Client: What is the target, and how does the starting design sit on it?

Consultant: The target is a bacterial ribonuclease HII: MPNFYYEADAGKKGFDLVGGVDEAGRGPLAGPVVAAAVILTEKKINSKIDDSKALSAVQRENAYKEITDFSVVGIGIIPETIIDSLNILQATLVAMENAVISCARKAAKIFLSGSAKKNLYFLVDGGNIGLKIPYGFRCIVSGDKKSRSIAAASIVAKVTRDRIMQIYDKVYPSYGFSRHKGYPTKEHIANLRRFGPVKIHRKTFYPVSELKCGIG

The starting design is a 68-residue minibinder: KKKKKKFKKKIKKLKEWFAFLFLAFMKYLKESSDDNKDDSKDILEFLKPIFADIADQIEFWMEAFEED

A model of the two together, with the target as the first chain:
Amino acid sequence: MPNFYYEADAGKKGFDLVGGVDEAGRGPLAGPVVAAAVILTEKKINSKIDDSKALSAVQRENAYKEITDFSVVGIGIIPETIIDSLNILQATLVAMENAVISCARKAAKIFLSGSAKKNLYFLVDGGNIGLKIPYGFRCIVSGDKKSRSIAAASIVAKVTRDRIMQIYDKVYPSYGFSRHKGYPTKEHIANLRRFGPVKIHRKTFYPVSELKCGIG
Amino acid sequence: KKKKKKFKKKIKKLKEWFAFLFLAFMKYLKESSDDNKDDSKDILEFLKPIFADIADQIEFWMEAFEED
């Protein structure tokens, strides 16, 4: 179970606000990569906050609602066409940077009413990935299992991305996007071969890259 | 230079994606049945902050482009 150890450690170092950062959607063949930055405020959250993969879909949705109601949340979304022009590693970094900037700007608006400027610090899931943000931060391997703030970010990123893929399922009903969320399941690969790639497919990802894809 | 060209391409792609997602959402709403009213409301509440964050992301990239 993730706890507040790393958040408290940052507080001892003089940081007033601590946020967690995580992403979802590096592996799928379709759709965006989504990152979230979450500053858990003073209010208690009753829902289970754990690694998003450890929660049921119902548990994630309940936690998502409480987190967004009682936390400062920034989201960065990088769609498939930008993933293709960069690469998945760089696209993920840009998503995280945008999520952090959005979260920080919202926090500034909320916490500047008292004239006091708050010092922001971010706990980022993963190893050293080359993130560049104008705030203090620390990368934590398997951070979504260790930090409640990173676990909260993992939930927000996962739910956000899953909802986008549910919307896409209505536009492209033959691929199973509501079930596999764009991941390379047997169902998705079979439908790719049967119907070909669509607009939201990541054209540079195998096996999409080997199928007949229009330029454009 | 090449950074400015890459920013312009990213901004254009993000704007196009934003428009596409909005149209996809409108199709989702149109095809939702009355039995899915709670799901449609949840999706609407979800998309409001997402559209705001996308708009902020575009503005942030526009500011970075203008300063370079």

Every structure here is a model, and every gain, loss or tie is a computed estimate rather than a measurement. The binder lays two helices against the target. The first runs from target Ile82 and Pro79 to Tyr168 and Val171. The second covers target Thr160, Arg163 and Ile167, then follows the strand containing Ile75 and Ile77, beside the helix carrying Asn98, Arg105 and Lys106.

Client: What does Lys10Leu/Lys27Ile do in the binder's first helix?

Consultant: The pair is expected to help, and it becomes the working design. Lys10 only grazes target Ile82, whereas Leu10 rests against both Ile82 and Leu86. Ile27 keeps the contact that Lys27 makes with target Val171. Both edits replace a charged side chain with a nonpolar one opposite nonpolar partners, which plausibly explains the gain, though their shares cannot be separated.

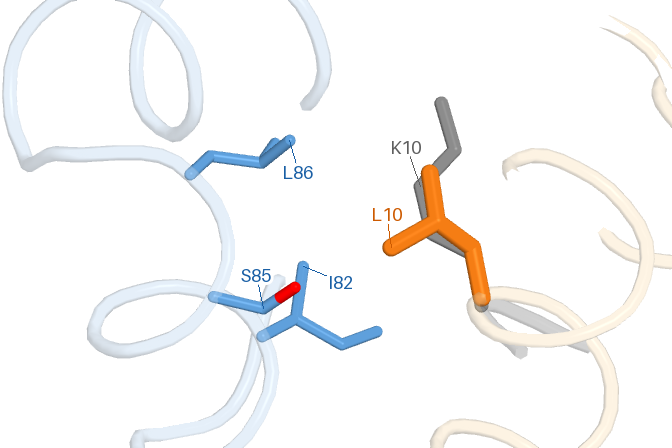
Lys10Leu is shown near target Ile82, Ser85 and Leu86, with the old side chain gray, the new one orange and the target's residues blue. Throughout, dashed lines are the polar contacts of just the one model drawn; the text goes by what most predictions agree on, which may be fewer bonds.

Client: And Leu21Met/Ile27Val, in the same helix?

Consultant: The calculation is indifferent to it, so the working design stays. Leu21 touches target Tyr168, and the longer, flexible Met21 also reaches Ile164 and Ile167. Val27 still meets target Val171. Touching more residues does not necessarily make a better design.

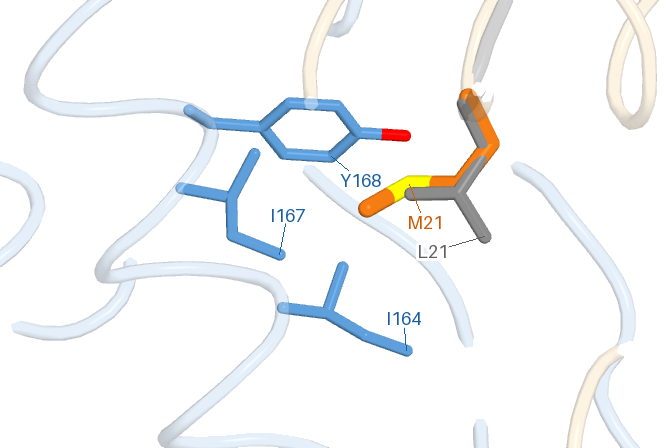
Leu21Met is shown with target Ile164, Ile167 and Tyr168.

Client: How about Phe20Asp/Ala24Trp/Glu59Tyr/Phe60Tyr, with two edits in each helix?

Consultant: This mutant is predicted to diminish binding and is set aside. Phe20 nestles among target Tyr168, Tyr172, Lys199 and Ile200, while Asp20 has only a salt bridge to Lys199. Trp24 trades alanine's contact with target Tyr168 for Ile167, Lys170 and Val171, and binder Ile27 and Tyr28 each lose a contact. Position 59 has no lasting partner either way, and Tyr60 keeps target Ile101 while adding a hydrogen bond to Glu97. Losing the ring at 20 and crowding at 24 are both plausible costs.

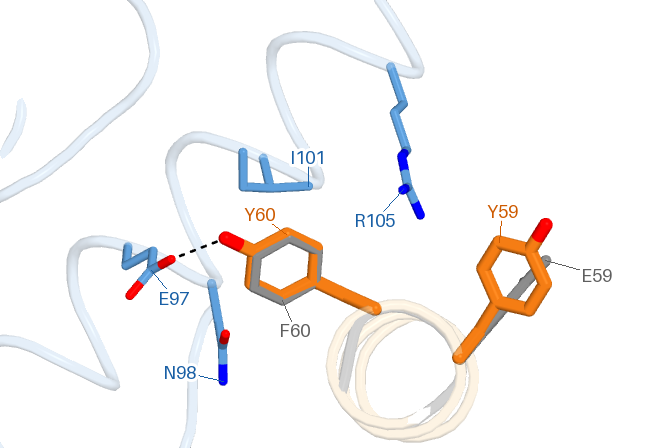
Phe60Tyr and Glu59Tyr are shown with target Glu97, Asn98, Ile101 and Arg105.

Client: What happens with Asp53Glu/Trp61Asn in the second helix?

Consultant: It is computed to be neutral, and neither edit is kept. Like Asp53, Glu53 hydrogen-bonds to the backbone of target Ile75 and to Ser102, and forms a salt bridge with Lys106. Asn61 preserves tryptophan's hydrogen bond to target Asn98 but gives up its contacts with Ile78 and Val94. Either the large ring is dispensable or other changes offset its loss.

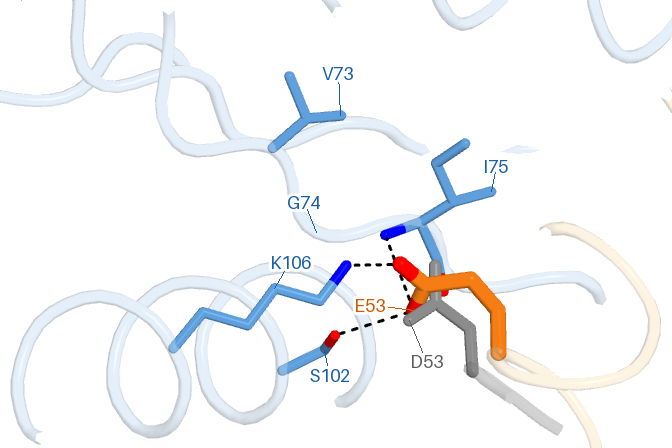
Asp53Glu is shown with target Val73, Gly74, Ile75, Ser102 and Lys106.

Client: Back in the first helix, what of Leu10Ile/Tyr28Thr?

Consultant: That is disfavored by the calculation, so it is dropped. Ile10 holds on to target Ile82 but no longer reaches Leu86. Tyr28 spans target Gln166, Ile167 and Lys170, whereas the short Thr28 meets only Lys170. Both new residues cover less surface, and both branch close to the backbone, which tends to suit a helix less well. Either could contribute.

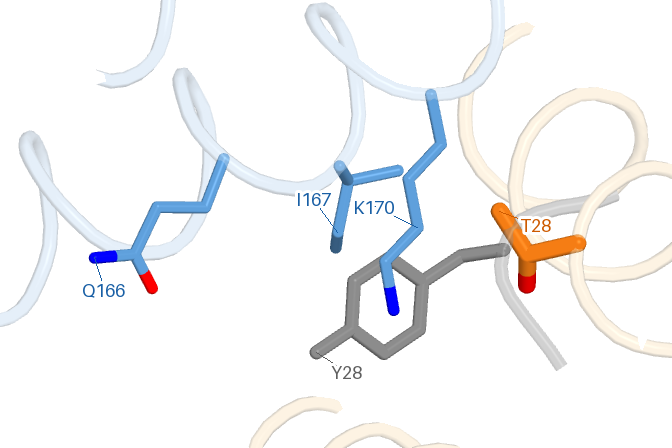
Tyr28Thr is shown with target Gln166, Ile167 and Lys170.

Client: And Lys13Arg/Phe25Asp, also in the first helix?

Consultant: It is expected to hurt badly and is not kept. Lys13 lies across target Thr81, Ile82 and Ser85, while Arg13 keeps Ile82 and hydrogen-bonds to Ser85. Position 25 only brushes target Ile167 with either side chain, yet binder Phe20, Ala24 and Ile27 each lose a contact. A charge in this nonpolar stretch may unsettle the helix, but the contacts do not establish that.

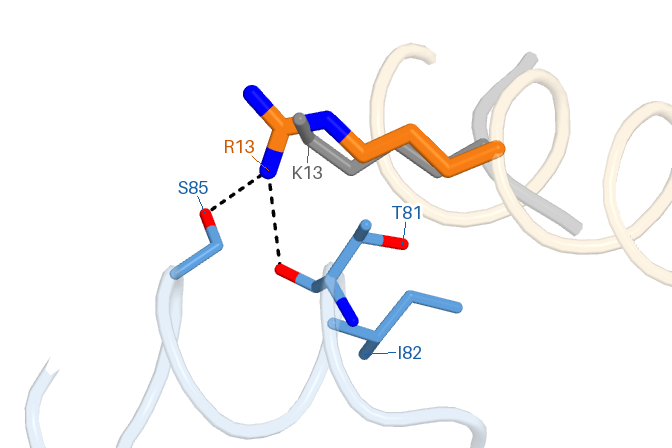
Lys13Arg is shown with target Thr81, Ile82 and Ser85.

Client: What about Ile43Met alone, in the second helix?

Consultant: Ile43Met is predicted to boost binding and joins the working design. Both side chains lie against target Arg163 and Ile167, so the contacts do not explain the gain. Methionine is unbranched and comfortable in a helix, and it may simply fit that surface with less strain.

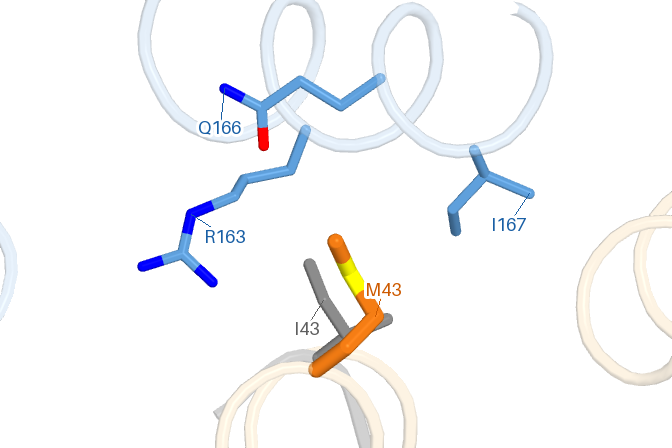
Ile43Met is shown with target Arg163, Gln166 and Ile167.

Client: And Ala24Lys alone, in the first helix?

Consultant: It is computed to be strongly unfavorable, so alanine stays. Ala24 sits against target Tyr168, whereas Lys24 meets Val171 instead. Binder Ile27 loses target Val171, and binder Tyr28 loses target Ile167. The tryptophan at 24 comes with those same two losses, which suggests a tight spot where a large side chain displaces its neighbors.

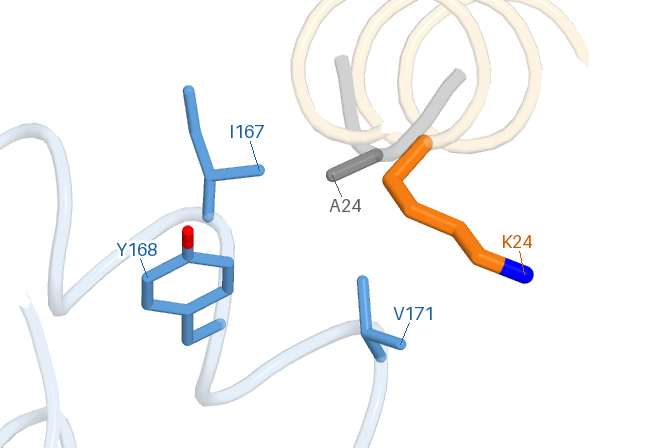
Ala24Lys is shown with target Ile167, Tyr168 and Val171.

Client: How does Leu14Gly/Trp17His/Phe20His/Asp53Glu fare?

Consultant: The calculation favors it, and all four edits enter the working design. In the first helix, Gly14 all but gives up leucine's contact with target Ile82. His17 keeps target Pro79 but loses tryptophan's contact with Ile77 and its hydrogen bond to Tyr168. His20 retains a ring against target Tyr168, Tyr172 and Lys199, losing Ile200 but adding a hydrogen bond to Tyr172.

In the second helix, Asp53 has only its salt bridge to target Lys106 in the preceding model. Glu53 keeps that, lies along Gly74 and Ile75, and hydrogen-bonds to the Ile75 backbone and Ser102. These polar contacts may outweigh the lost packing, but no single edit can take the credit, especially as Asp53Glu also appears in a neutral mutant.

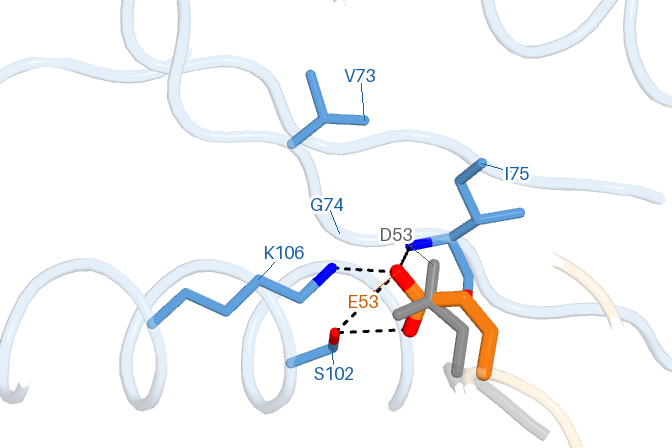
Asp53Glu is shown beside target Val73, Gly74, Ile75, Ser102 and Lys106.

Client: What about Leu10Asn/Ala24Thr/Phe25Ile/Gln57His?

Consultant: The mutant is heavily disfavored by the calculation and is discarded. It yields no reliable bound arrangement, so its new contacts cannot be described. The edits disturb Leu10 on target Ile82, Ala24 on target Tyr168, and Phe25 near target Ile167. They also remove the second helix's Gln57, which touches target Gly76 and Asn98 and hydrogen-bonds to the Ile77 backbone. Which change matters most is unknown.

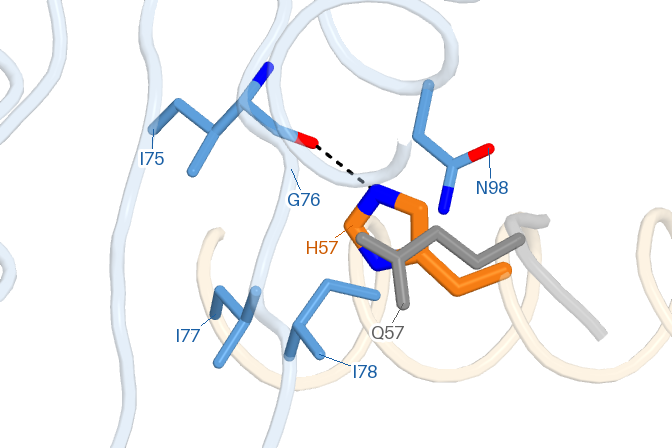
Gln57His is shown with target Ile75, Gly76, Ile77, Ile78 and Asn98.

Client: And Lys6Arg/Lys9Arg/Leu21Tyr/Glu53Asp?

Consultant: This set is predicted to diminish binding sharply, so the working design stands. Position 6 remains marginal, and Arg9 loses lysine's hydrogen bond to target Ser85. Tyr21 adds target Ile164 to Tyr168, but brings a hydroxyl into a largely nonpolar patch. The shorter Asp53 keeps its links to target Lys106 and the Ile75 backbone, but loses the Ser102 hydrogen bond and the packing along the strand. Binder Lys3 also ends up near target Lys132, a like charge. The cost may be spread over several of these.

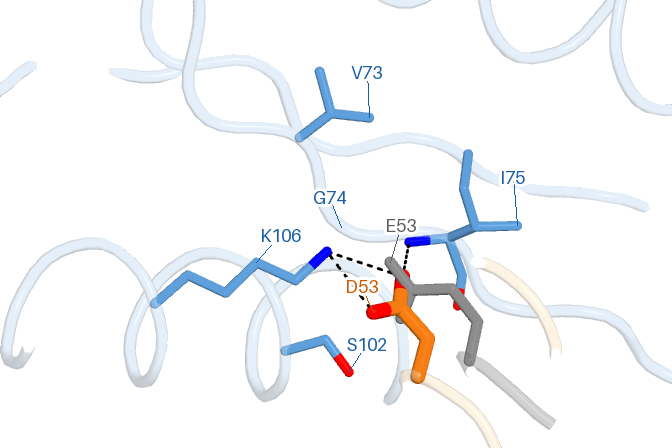
Glu53Asp is shown with target Val73, Gly74, Ile75, Ser102 and Lys106.

Client: What does Leu21Phe/Glu63Lys do?

Consultant: It is expected to make little difference and is not carried forward. Phe21, like methionine there, adds target Ile164 and Ile167 to Tyr168. Late in the second helix, Lys63 loses glutamate's salt bridge to target Arg105 and finds no steady partner. The two effects may cancel, or both may be small.

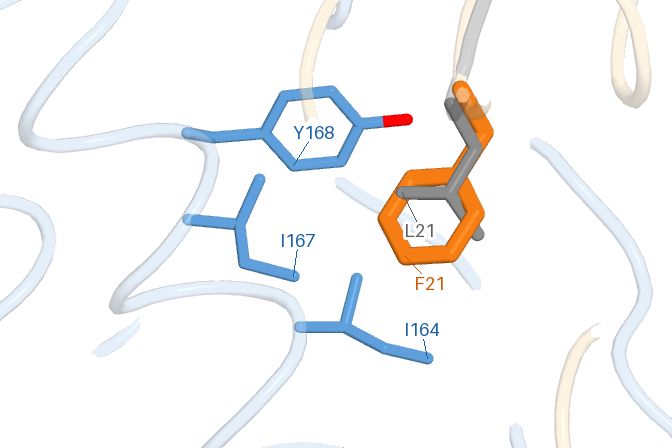
Leu21Phe is shown with target Ile164, Ile167 and Tyr168.

Client: And Lys6Tyr/Leu47Phe, one in each helix?

Consultant: This pair is computed to be favorable and becomes part of the working design. Lys6 hardly reaches target Val94, whereas Tyr6 settles on Leu86. Leu47 touches target Ile167, and Phe47 extends across Arg163 and Ile164 as well. Nearby, binder Asp42 gains a salt bridge to target Arg163. Both rings seem to cover available nonpolar surface, though neither is tested alone.

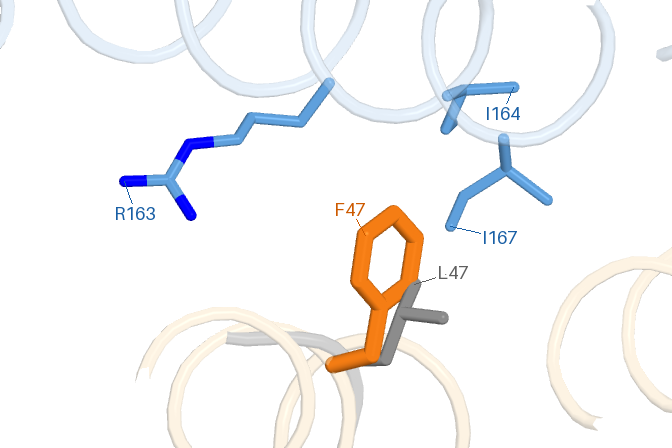
Leu47Phe is shown with target Arg163, Ile164 and Ile167.

Client: How about Glu31Ala/Asp39Arg?

Consultant: The calculation rates it about level, so nothing changes. Late in the first helix, position 31 only skims target Lys170 with either residue. Early in the second, Asp39 has no lasting partner, while Arg39 hydrogen-bonds to target Gln166 but sits near the positive Arg163. Repulsion may offset the new bond.

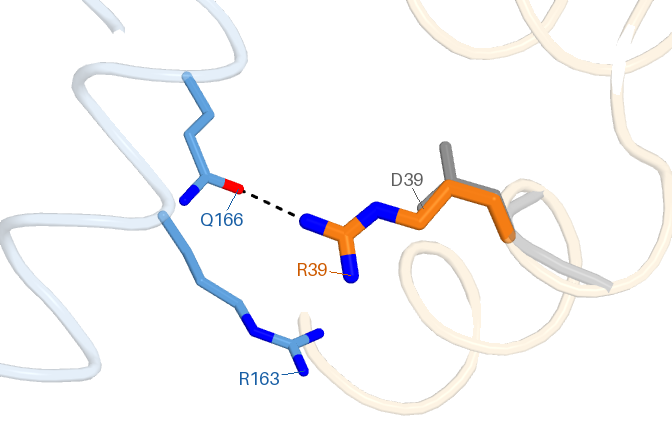
Asp39Arg is shown with target Arg163 and Gln166.

Client: What about Glu53Leu alone?

Consultant: It is expected to hurt a great deal, and glutamate stays. Leu53 rests on target Val73 and Ile75, but it cannot make the hydrogen bonds to the Ile75 backbone and Ser102 or the salt bridge to Lys106. As the only edit, it is good evidence that nonpolar contact cannot replace this polar network in the model.

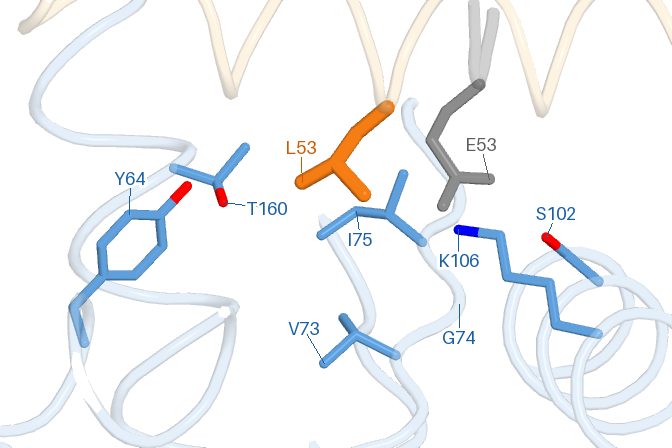
Glu53Leu is shown with target Tyr64, Val73, Gly74, Ile75, Ser102, Lys106 and Thr160.

Client: And Phe47Tyr/Phe60Glu, in the second helix?

Consultant: This mutant is predicted to diminish binding and is left out. Tyr47 gains a hydrogen bond to target Gln166 but loses Ile164. Binder Met43 loses target Arg163 and Gln166, and the salt bridge from binder Asp42 disappears. Glu60 keeps phenylalanine's contact with target Ile101 and adds a salt bridge to Arg105. The hydroxyl at 47 may disturb a well-fitted cluster, though losing the ring at 60 could also matter.

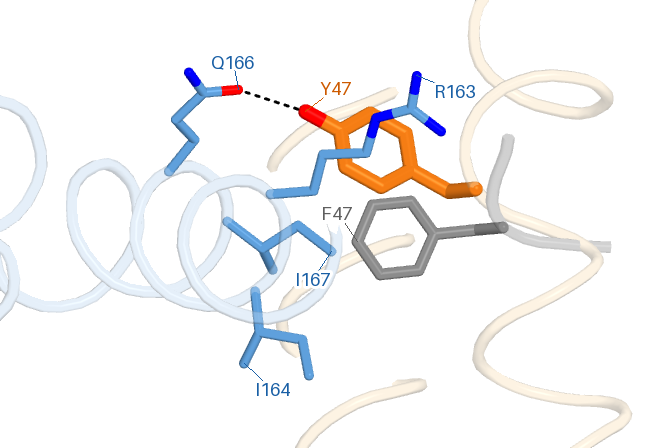
Phe47Tyr is shown with target Arg163, Ile164, Gln166 and Ile167.

Client: Where does that leave the design?

Consultant: The best overall carries Lys6Tyr/Lys10Leu/Leu14Gly/Trp17His/Phe20His/Lys27Ile/Ile43Met/Leu47Phe/Asp53Glu. It is strongly favored over the start by the calculation, and its interface is modelled with confidence.

Its sequence is: KKKKKYFKKLIKKGKEHFAHLFLAFMIYLKESSDDNKDDSKDMLEFFKPIFAEIADQIEFWMEAFEED

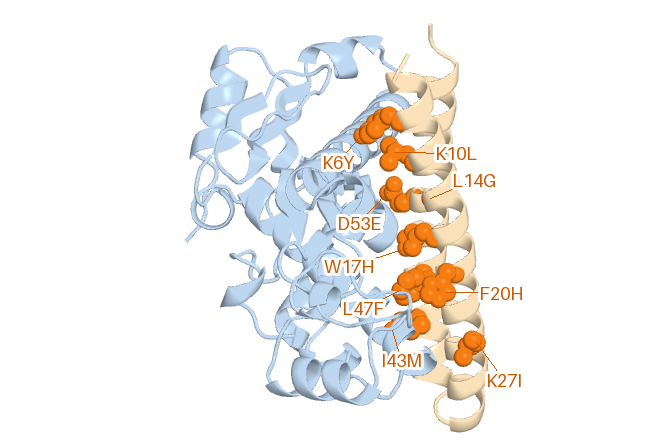
The whole final complex is shown with the target pale blue, the binder pale orange and the side chains that differ from the start as orange spheres.

Client: So what does this target want from a binder?

Consultant: The predictions favor a polar anchor supported by well-fitted nonpolar contacts. The anchor is an acid at binder position 53, glutamate in the best design, facing target Ser102, Lys106 and the Ile75 backbone. Binder Gln57 continues the hydrogen bonding along that strand. Around target Arg163, Ile164 and Ile167, the predictions favor methionine at binder position 43 and phenylalanine at 47, with Tyr28 alongside. Position 24 should stay small against target Tyr168.

Evidence from combined edits also supports a ring at binder position 20, Tyr6 and Leu10 over target Leu86 and Ile82, and a nonpolar residue at 27 against target Val171. Position 21 appears to accept leucine, methionine or phenylalanine.

The clearest things to avoid are leucine at 53 and lysine at 24. Bulk at 24, aspartate at 20 or 25, and a short side chain at 28 are suspect too. An added hydrogen bond or salt bridge is no assurance of a predicted gain when existing packing is lost.